# Side-chain changes in a minibinder against ribosomal protein uS9m

The target is small ribosomal subunit protein uS9m, or possibly one domain of it.

Target sequence: KISEIPKPQIDENGKQFITTYECLRKTARADVTIRYPGTGKVTINKEHDITYFEHLQSREQILFPLLFVEQLGKFDIEANVEGGGFAGQAGAIRWGIAMGLRSFVDSDTIEKMRVAGLLTRDYRRRERKKPGQEGARRKYTWKKR

Starting binder sequence: SLIEITIRIIKGIIPEIIELSEELREAIEEGDEERARRTFDELEDSIDKLKTFLQIYKYLKNQ

Folding the sequences together gives this model.
Amino acid sequence: KISEIPKPQIDENGKQFITTYECLRKTARADVTIRYPGTGKVTINKEHDITYFEHLQSREQILFPLLFVEQLGKFDIEANVEGGGFAGQAGAIRWGIAMGLRSFVDSDTIEKMRVAGLLTRDYRRRERKKPGQEGARRKYTWKKR
Amino acid sequence: SLIEITIRIIKGIIPEIIELSEELREAIEEGDEERARRTFDELEDSIDKLKTFLQIYKYLKNQ
Repeated sequence: KISEIPKPQIDENGKQFITTYECLRKTARADVTIRYPGTGKVTINKEHDITYFEHLQSREQILFPLLFVEQLGKFDIEANVEGGGFAGQAGAIRWGIAMGLRSFVDSDTIEKMRVAGLLTRDYRRRERKKPGQEGARRKYTWKKR
Repeated sequence: SLIEITIRIIKGIIPEIIELSEELREAIEEGDEERARRTFDELEDSIDKLKTFLQIYKYLKNQ
């Protein structure tokens, strides 16, 4: 269903942009802006470029939605990320980029992204004050019952 | 190609999972419950990242 594809806003330089707020990956949270046209610039937390993520696979993960839709180098990316570890942060940014791209590609491409899993929301895990028996399912799964 | 990039991403995640698993074992052995919880959350994130790119790999192979 694509009835709620947001319309890009226009910045002060005439460039189109979409911001996806609350891109969540467990304890990681990101606000991700994609801006068109761009030069492929990536800005993380206002001061860092893509090397904020040390592992190459995280850098490639973040850019993967742009590669998938064949638009690498045509957008600028701005992400503000906090919480979680680098793996979660990279995943949150990747999802935010994919969601924003929906406003810049045709419906066939949106469907391809959906089927590939690029638009799949990562459900937030509820924070619990108790042990993992009632709401959290991860308690060292090596125990047999 | 996208498949080659996907495979490269997957291959990069595996050492990360191995390192986090070893760190978790150490935290448990030392009784450091806070580090164990944080390390396990990071391990789950890496496993979910792997699952995501395995799904993407399957999609690309079926094109």

All structures and effects on binding described here are computational predictions, and none has been measured in a laboratory.

## Ile9 to Thr

Changing Ile9 to Thr is predicted to render the binder less potent at binding the target. Ile9, in the binder's first helix, rests against Glu60 in a target helix, whereas the threonine candidate cannot be placed on the target with confidence. Threonine keeps the branched shape of isoleucine but is shorter and more polar, so the loss of nonpolar surface is a likely cause. The starting design remains the baseline.

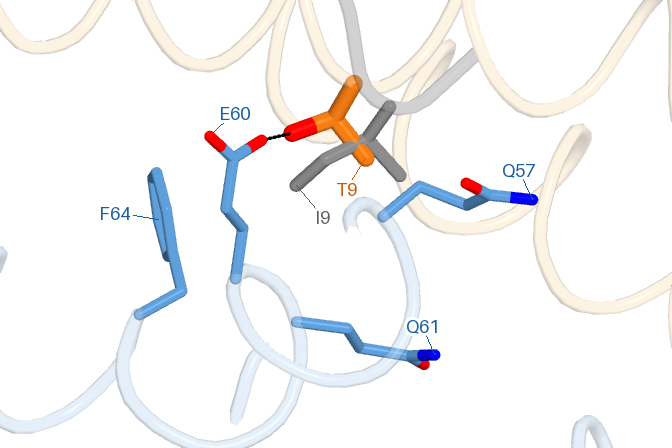
Ile9 to Thr, with the old side chain in gray, the new one in orange, and target residues Gln57, Glu60, Gln61 and Phe64 in blue. Dashes in these pictures mark polar contacts in a single prediction; a bond that most other predictions lack is treated as absent in the text.

## Asp45 to Ala

The model suggests that changing Asp45 to Ala, in the second helix, leaves affinity for the target higher than before. The aspartate forms a salt bridge with target Lys26 and lies against Ala87 and Gly88, and of these partners alanine keeps only Ala87. Nearby, however, binder Glu42 gains hydrogen bonds to the backbone of target Gly85 and Phe86. A small, uncharged residue may let this part of the helix settle more favorably, outweighing the lost salt bridge. This candidate becomes the baseline.

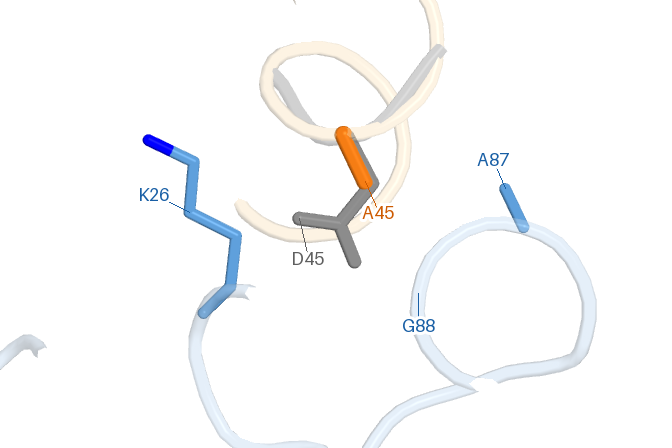
Asp45 to Ala near target Lys26, Ala87 and Gly88, with the old binder superimposed on the new pose.

## Ile5 to Glu

When Ile5 is changed to Glu, predicted binding falls sharply. The isoleucine extends from the first helix onto target Phe64 and Leu67, and with glutamate no reliable arrangement of the complex emerges. A carboxylate on this hydrophobic patch would give up water without gaining a polar partner, which probably accounts for the penalty. Ile5 is retained.

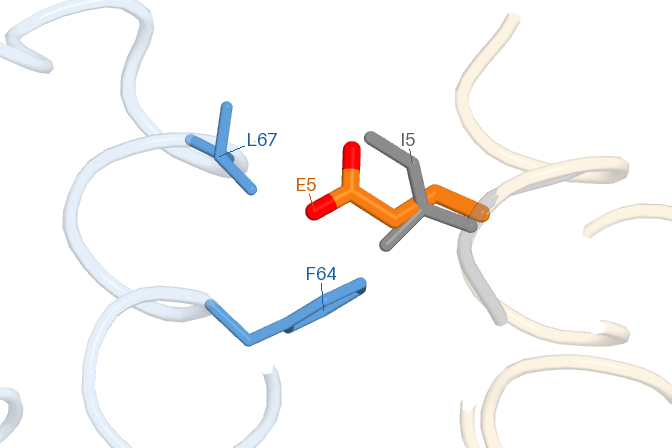
Ile5 to Glu beside target Phe64 and Leu67, with the candidate overlaid on the earlier design's pose.

## Ser46 to Met

Set against the baseline, Ser46 to Met is computed to bind far worse. Ser46, in the second helix, only grazes target Ala87, yet the methionine candidate has no well-defined binding position. Since there is little contact to lose, crowding is a plausible explanation: a long side chain may not fit where the binder approaches Ala87. The change is discarded.

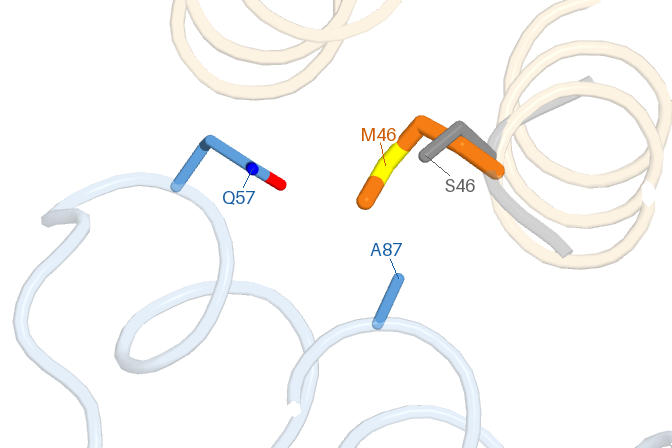
Ser46 to Met near target Gln57 and Ala87, with the candidate overlaid on the earlier design's pose.

## Glu30 to Asp

Changing Glu30 to Asp renders the binder neither more nor less potent in the prediction. Neither residue makes a consistent contact with the target from this position in the first helix. Shortening a side chain that lies outside the interface, while preserving its charge, would be expected to matter little. The baseline keeps Glu30.

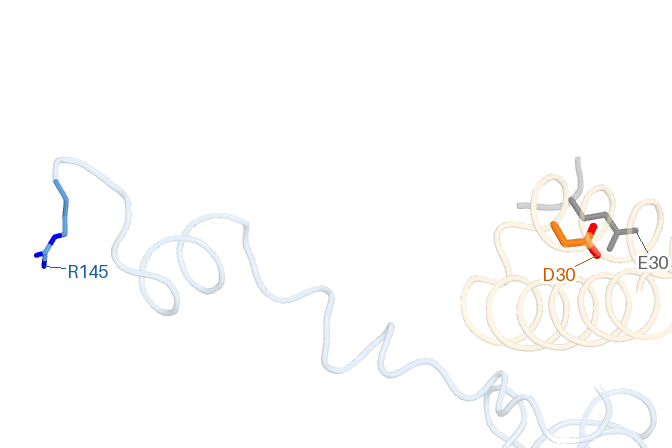
Glu30 to Asp, shown with target Arg145.

## Glu42 to Val

According to the model, Glu42 to Val leaves affinity much lower than before. From the second helix, Glu42 hydrogen bonds to the backbone of target Gly85, Phe86 and Ala87, where a loop runs into the start of a helix. The valine candidate cannot be docked with any certainty. The first turn of a helix exposes backbone amide groups that suit a carboxylate, and valine's side chain cannot accept their hydrogen bonds, so the change probably removes an anchor. It is not carried forward.

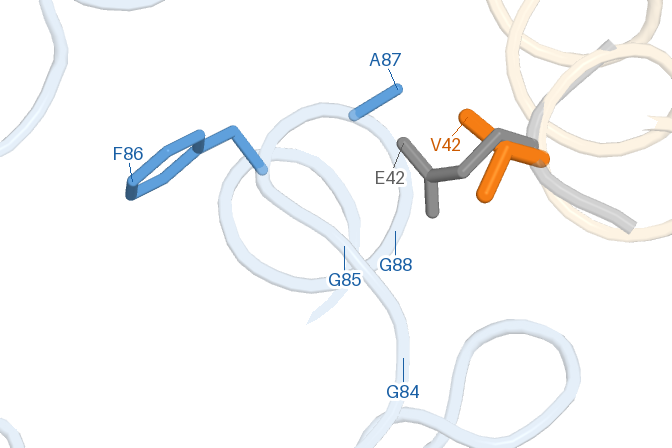
Glu42 to Val beside target Gly84 through Gly88, with the candidate overlaid on the earlier design's pose.

## Glu42 to Asp

With Glu42 changed to Asp, modelled binding goes up by a wide margin. Aspartate preserves the hydrogen bonds to the backbone of target Gly85, Phe86 and Ala87 and extends them to Gly88. Its neighbor in the binder, Asp41, also comes to rest on target Thr27, bonding to both its side chain and its backbone. Carrying the same charge on a shorter, less flexible side chain seems to fit the start of the target helix better and may draw the adjacent loop within reach. This candidate is the new baseline.

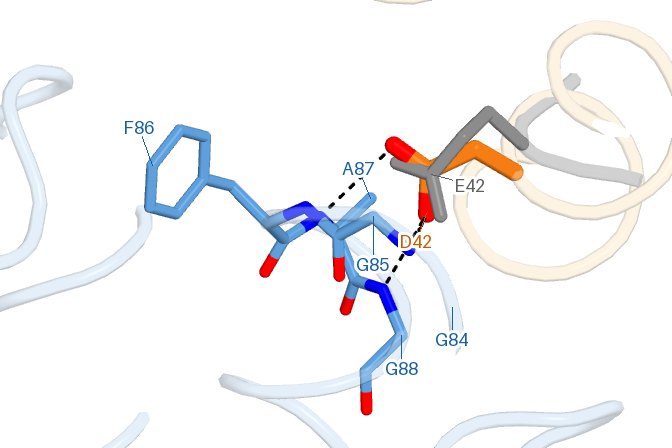
Glu42 to Asp with target Gly84, Gly85, Phe86, Ala87 and Gly88.

## Thr52 to Asp

Compared with the baseline, Thr52 to Asp gives roughly equivalent predicted binding. Thr52, in the second helix, lightly brushes target Arg94, Ala116 and Gly117, whereas aspartate forms salt bridges with target Arg25 and Arg94. Packing also shifts elsewhere: binder Asp48 meets target Arg25, for example, while binder Ile56 leaves target Leu118. The cost of stripping water from the charged groups may cancel the benefit of pairing them. Thr52 stays.

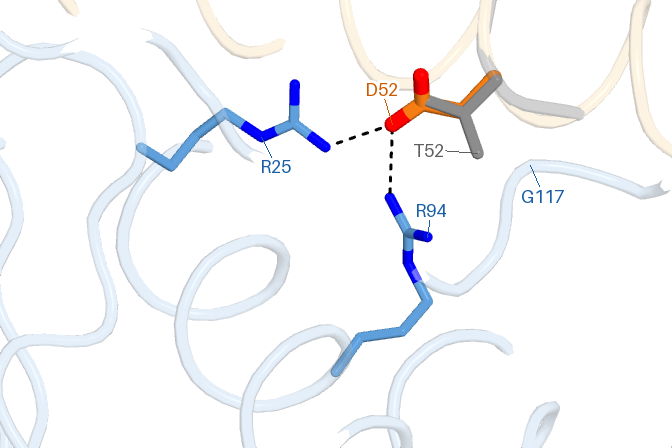
Thr52 to Asp with target Arg25, Arg94 and Gly117.

## Glu16 to Met

Changing Glu16 to Met is expected to make the binder less potent. The glutamate, in the first helix, hydrogen bonds to target Gln57, while methionine gives up that bond and leans on target His55. This polar part of the target appears to be better served by a hydrogen bond acceptor than by nonpolar contact, and the baseline keeps Glu16.

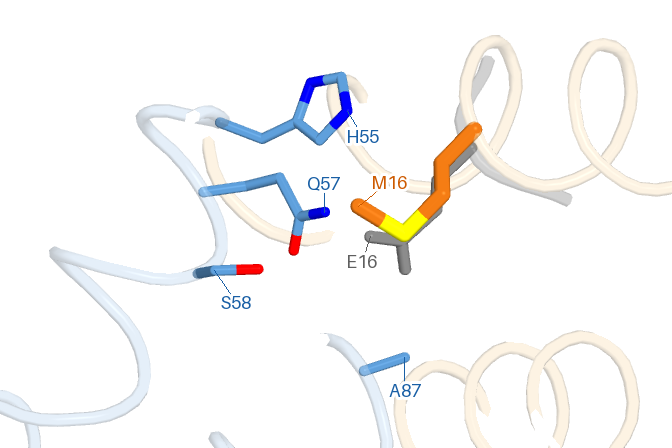
Glu16 to Met with target His55, Gln57, Ser58 and Ala87.

## Ile56 to Val

The model suggests that Ile56 to Val leaves affinity about where it was. Ile56, in the second helix, sits among target Phe64, Ala116 and Leu118. Valine still reaches Phe64 and Leu118, and its backbone hydrogen bonds to that of Ala116; binder Glu16 also gains contact with target Ala87. The smaller branched residue apparently covers enough of the same surface, but with no predicted gain it is not adopted.

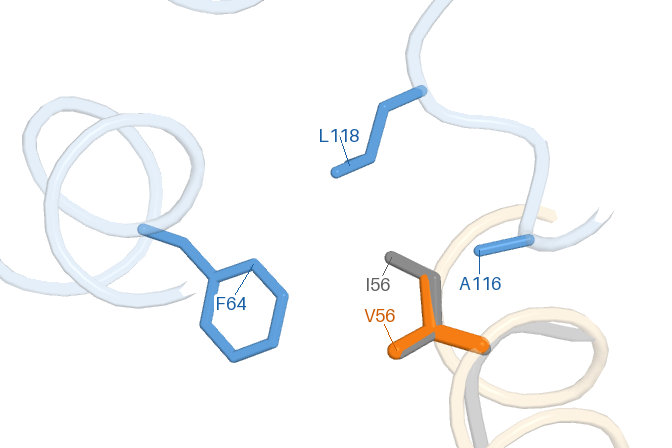
Ile56 to Val with target Phe64, Ala116 and Leu118.

## Tyr59 to Met

When Tyr59 is changed to Met, computed binding goes down. Near the end of the second helix, the tyrosine spans target Phe68, Lys112, Val115 and Ala116. Methionine maintains the other contacts but loses Phe68, which suggests that the broad aromatic ring is useful for bridging the two target helices on which these residues lie. Tyr59 is retained.

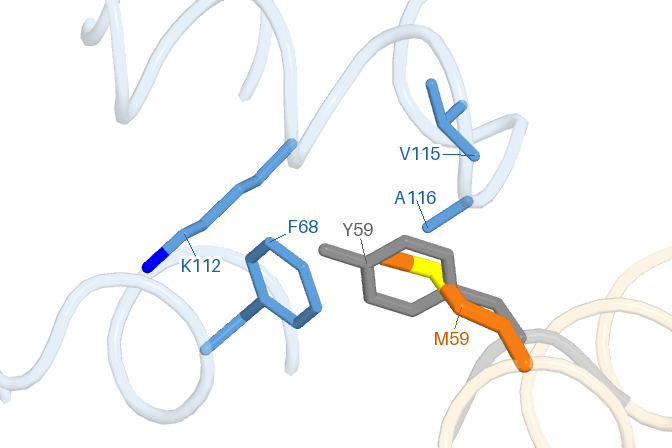
Tyr59 to Met with target Phe68, Lys112, Val115 and Ala116.

## Ile9 to Gln

Relative to the baseline, Ile9 to Gln is predicted to bind far worse. In place of isoleucine's packing against target Glu60, glutamine hydrogen bonds to Glu60 and the backbone of Gln57, and touches Gln61. Binder Arg8 also gains a hydrogen bond with target Gln57. However, binder Ile5 parts from target Leu67, and binder Glu16 and Asp41 lose their bonds to target Gln57 and the Thr27 backbone, respectively. The new polar contacts may pull the binder out of register. Together with the threonine result, this points to a preference for a nonpolar residue, and Ile9 stays.

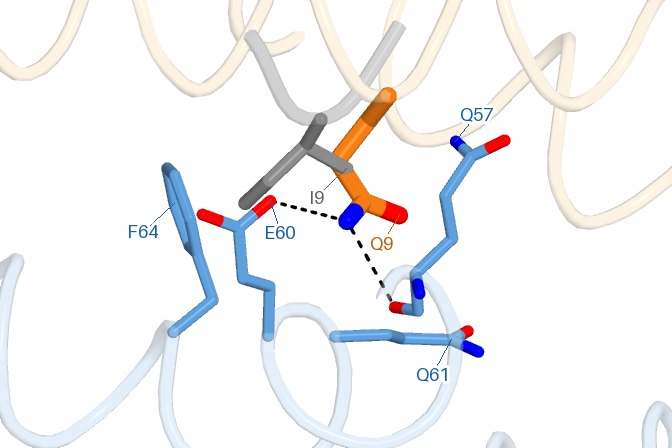
Ile9 to Gln with target Gln57, Glu60, Gln61 and Phe64.

## Leu60 to Ile

Changing Leu60 to Ile renders the modelled binder about as potent as before. At the far end of the second helix, leucine makes only glancing contact with target Phe68. Isoleucine instead skims target Phe64, while binder Ile5 loses its contact with that residue. The position seems too peripheral for an exchange between similar hydrophobic residues to count for much. The baseline is unchanged.

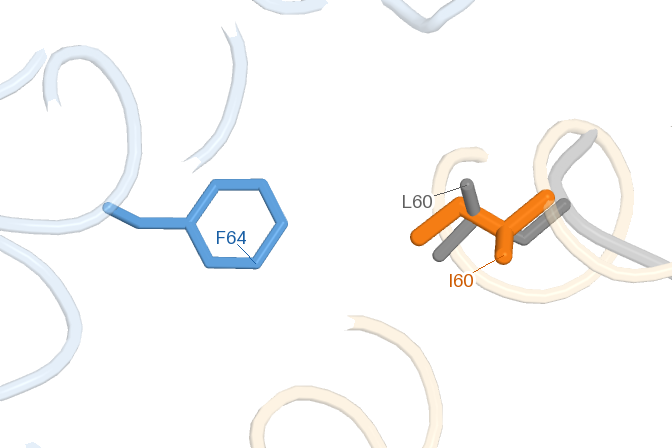
Leu60 to Ile near target Phe64, with the old binder superimposed on the new pose.

## Phe53 to Tyr

The model indicates that Phe53 to Tyr leaves affinity lower than before. Phe53, in the second helix, nestles against target Gln61, Phe64 and Arg94. Tyrosine still contacts Gln61 and Phe64 and adds a hydrogen bond to the Gln61 backbone, but loses Arg94. In this baseline, accommodating the hydroxyl may cost more in packing than the new bond returns. Phe53 is kept.

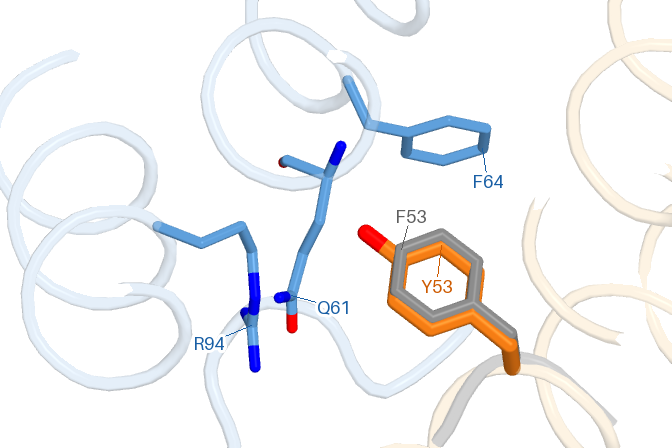
Phe53 to Tyr with target Gln61, Phe64 and Arg94.

## Lys49 to Asn

With Lys49 changed to Asn, predicted binding goes up. The lysine reaches from the second helix to hydrogen bond with target Gln57 and Ser58. Asparagine keeps the packing against target Gln61 but bonds instead to Arg94 and the backbone of Ala87. The first helix gains contacts too: binder Arg8 and Ile9 settle against target Glu60 and Gln61, respectively, and binder Glu16 bonds to target His55. A short, neutral amide may allow both helices a closer fit while removing a positive charge near target Arg94. This candidate becomes the baseline.

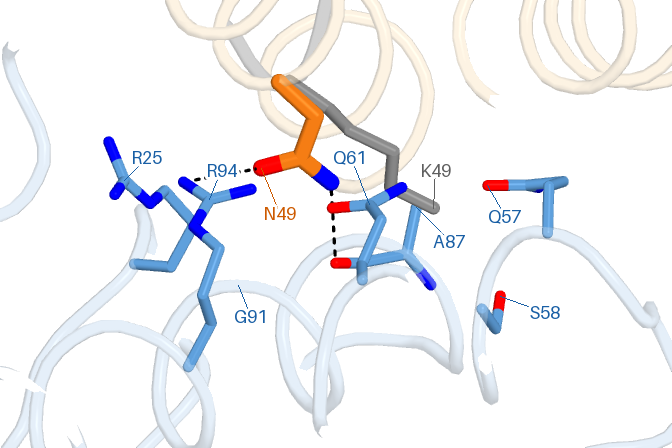
Lys49 to Asn with target residues including Gln57, Ser58, Gln61, Ala87 and Arg94.

## Ile56 to Thr

Against this baseline, Ile56 to Thr is about equivalent in computed binding. Threonine stays on target Phe64 but trades packing against Ala116 and Leu118 for hydrogen bonds to the Ala116 backbone. Binder Ile9 and Gln55 pick up contacts with target Phe64 and Gly117, respectively, while binder Asn49 loses its bond to target Arg94. Gains and losses appear to balance, and Ile56 remains.

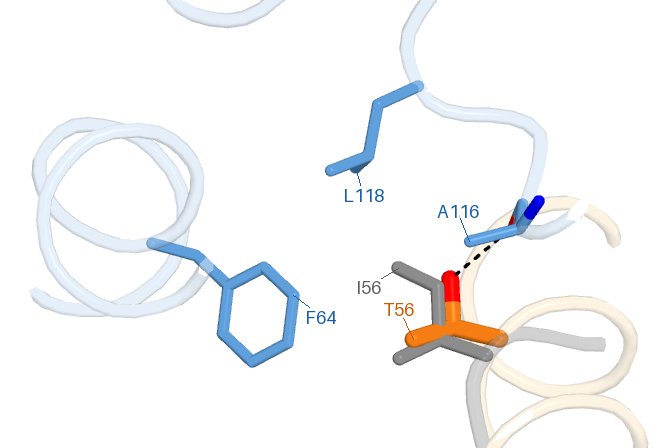
Ile56 to Thr with target Phe64, Ala116 and Leu118.

## Phe53 to Tyr in the presence of Asn49

Changing Phe53 to Tyr is now predicted to render the binder neither more nor less potent. Like phenylalanine, the tyrosine lies against target Gln61, Phe64 and Arg94. The earlier tyrosine candidate lost Arg94 and differs from this one only at binder position 49, so Asn49 may help the site accommodate the hydroxyl. The baseline keeps Phe53.

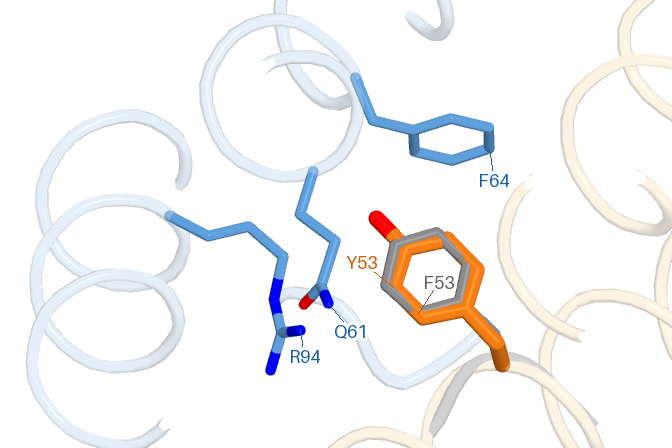
Phe53 to Tyr, drawn beside target Gln61, Phe64 and Arg94.

## The resulting design

The best design overall combines Asp45 to Ala, Glu42 to Asp and Lys49 to Asn. It is predicted to bind far better than the starting design, and its interface is modelled with confidence.

Final binder sequence: SLIEITIRIIKGIIPEIIELSEELREAIEEGDEERARRTFDDLEASIDNLKTFLQIYKYLKNQ

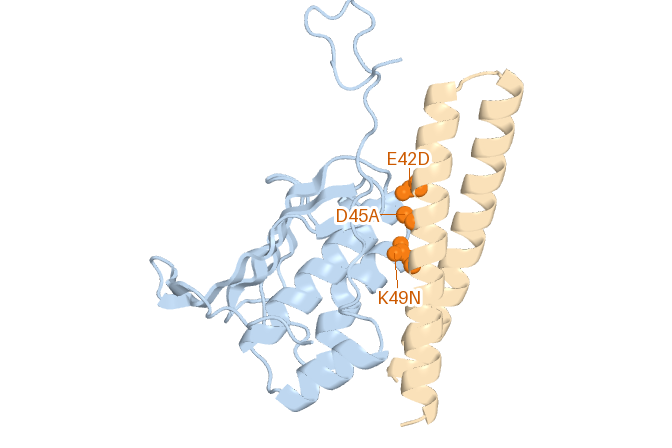
The whole final complex, with the target in pale blue, the binder in pale orange, and side chains that differ from the start as orange spheres.

## What the predictions favor

Around target Gly85 to Gly88, the predictions favor short side chains. Binder position 42 calls for a carboxylate to engage the exposed backbone, with aspartate well ahead of glutamate, and binder Asp41 then reaches target Thr27. Alanine is preferred to aspartate at position 45, serine to methionine at 46, and asparagine to lysine at 49.

Along the target helix bearing Glu60, Phe64, Leu67 and Phe68, they favor nonpolar packing, with aliphatic residues at binder positions 5 and 9 and aromatic rings at 53 and 59. Binder Leu2 also covers this surface, although no candidate tests it. Position 16 does better with a hydrogen-bonding glutamate than with methionine, while position 56 accepts isoleucine, valine or threonine.

The changes to avoid, on these predictions, are a negative charge at position 5, polar residues at 9, loss of the carboxylate at 42, bulk at 46 and loss of the ring at 59. An added hydrogen bond or salt bridge does not by itself improve predicted binding, and it is best judged by how the rest of the interface responds.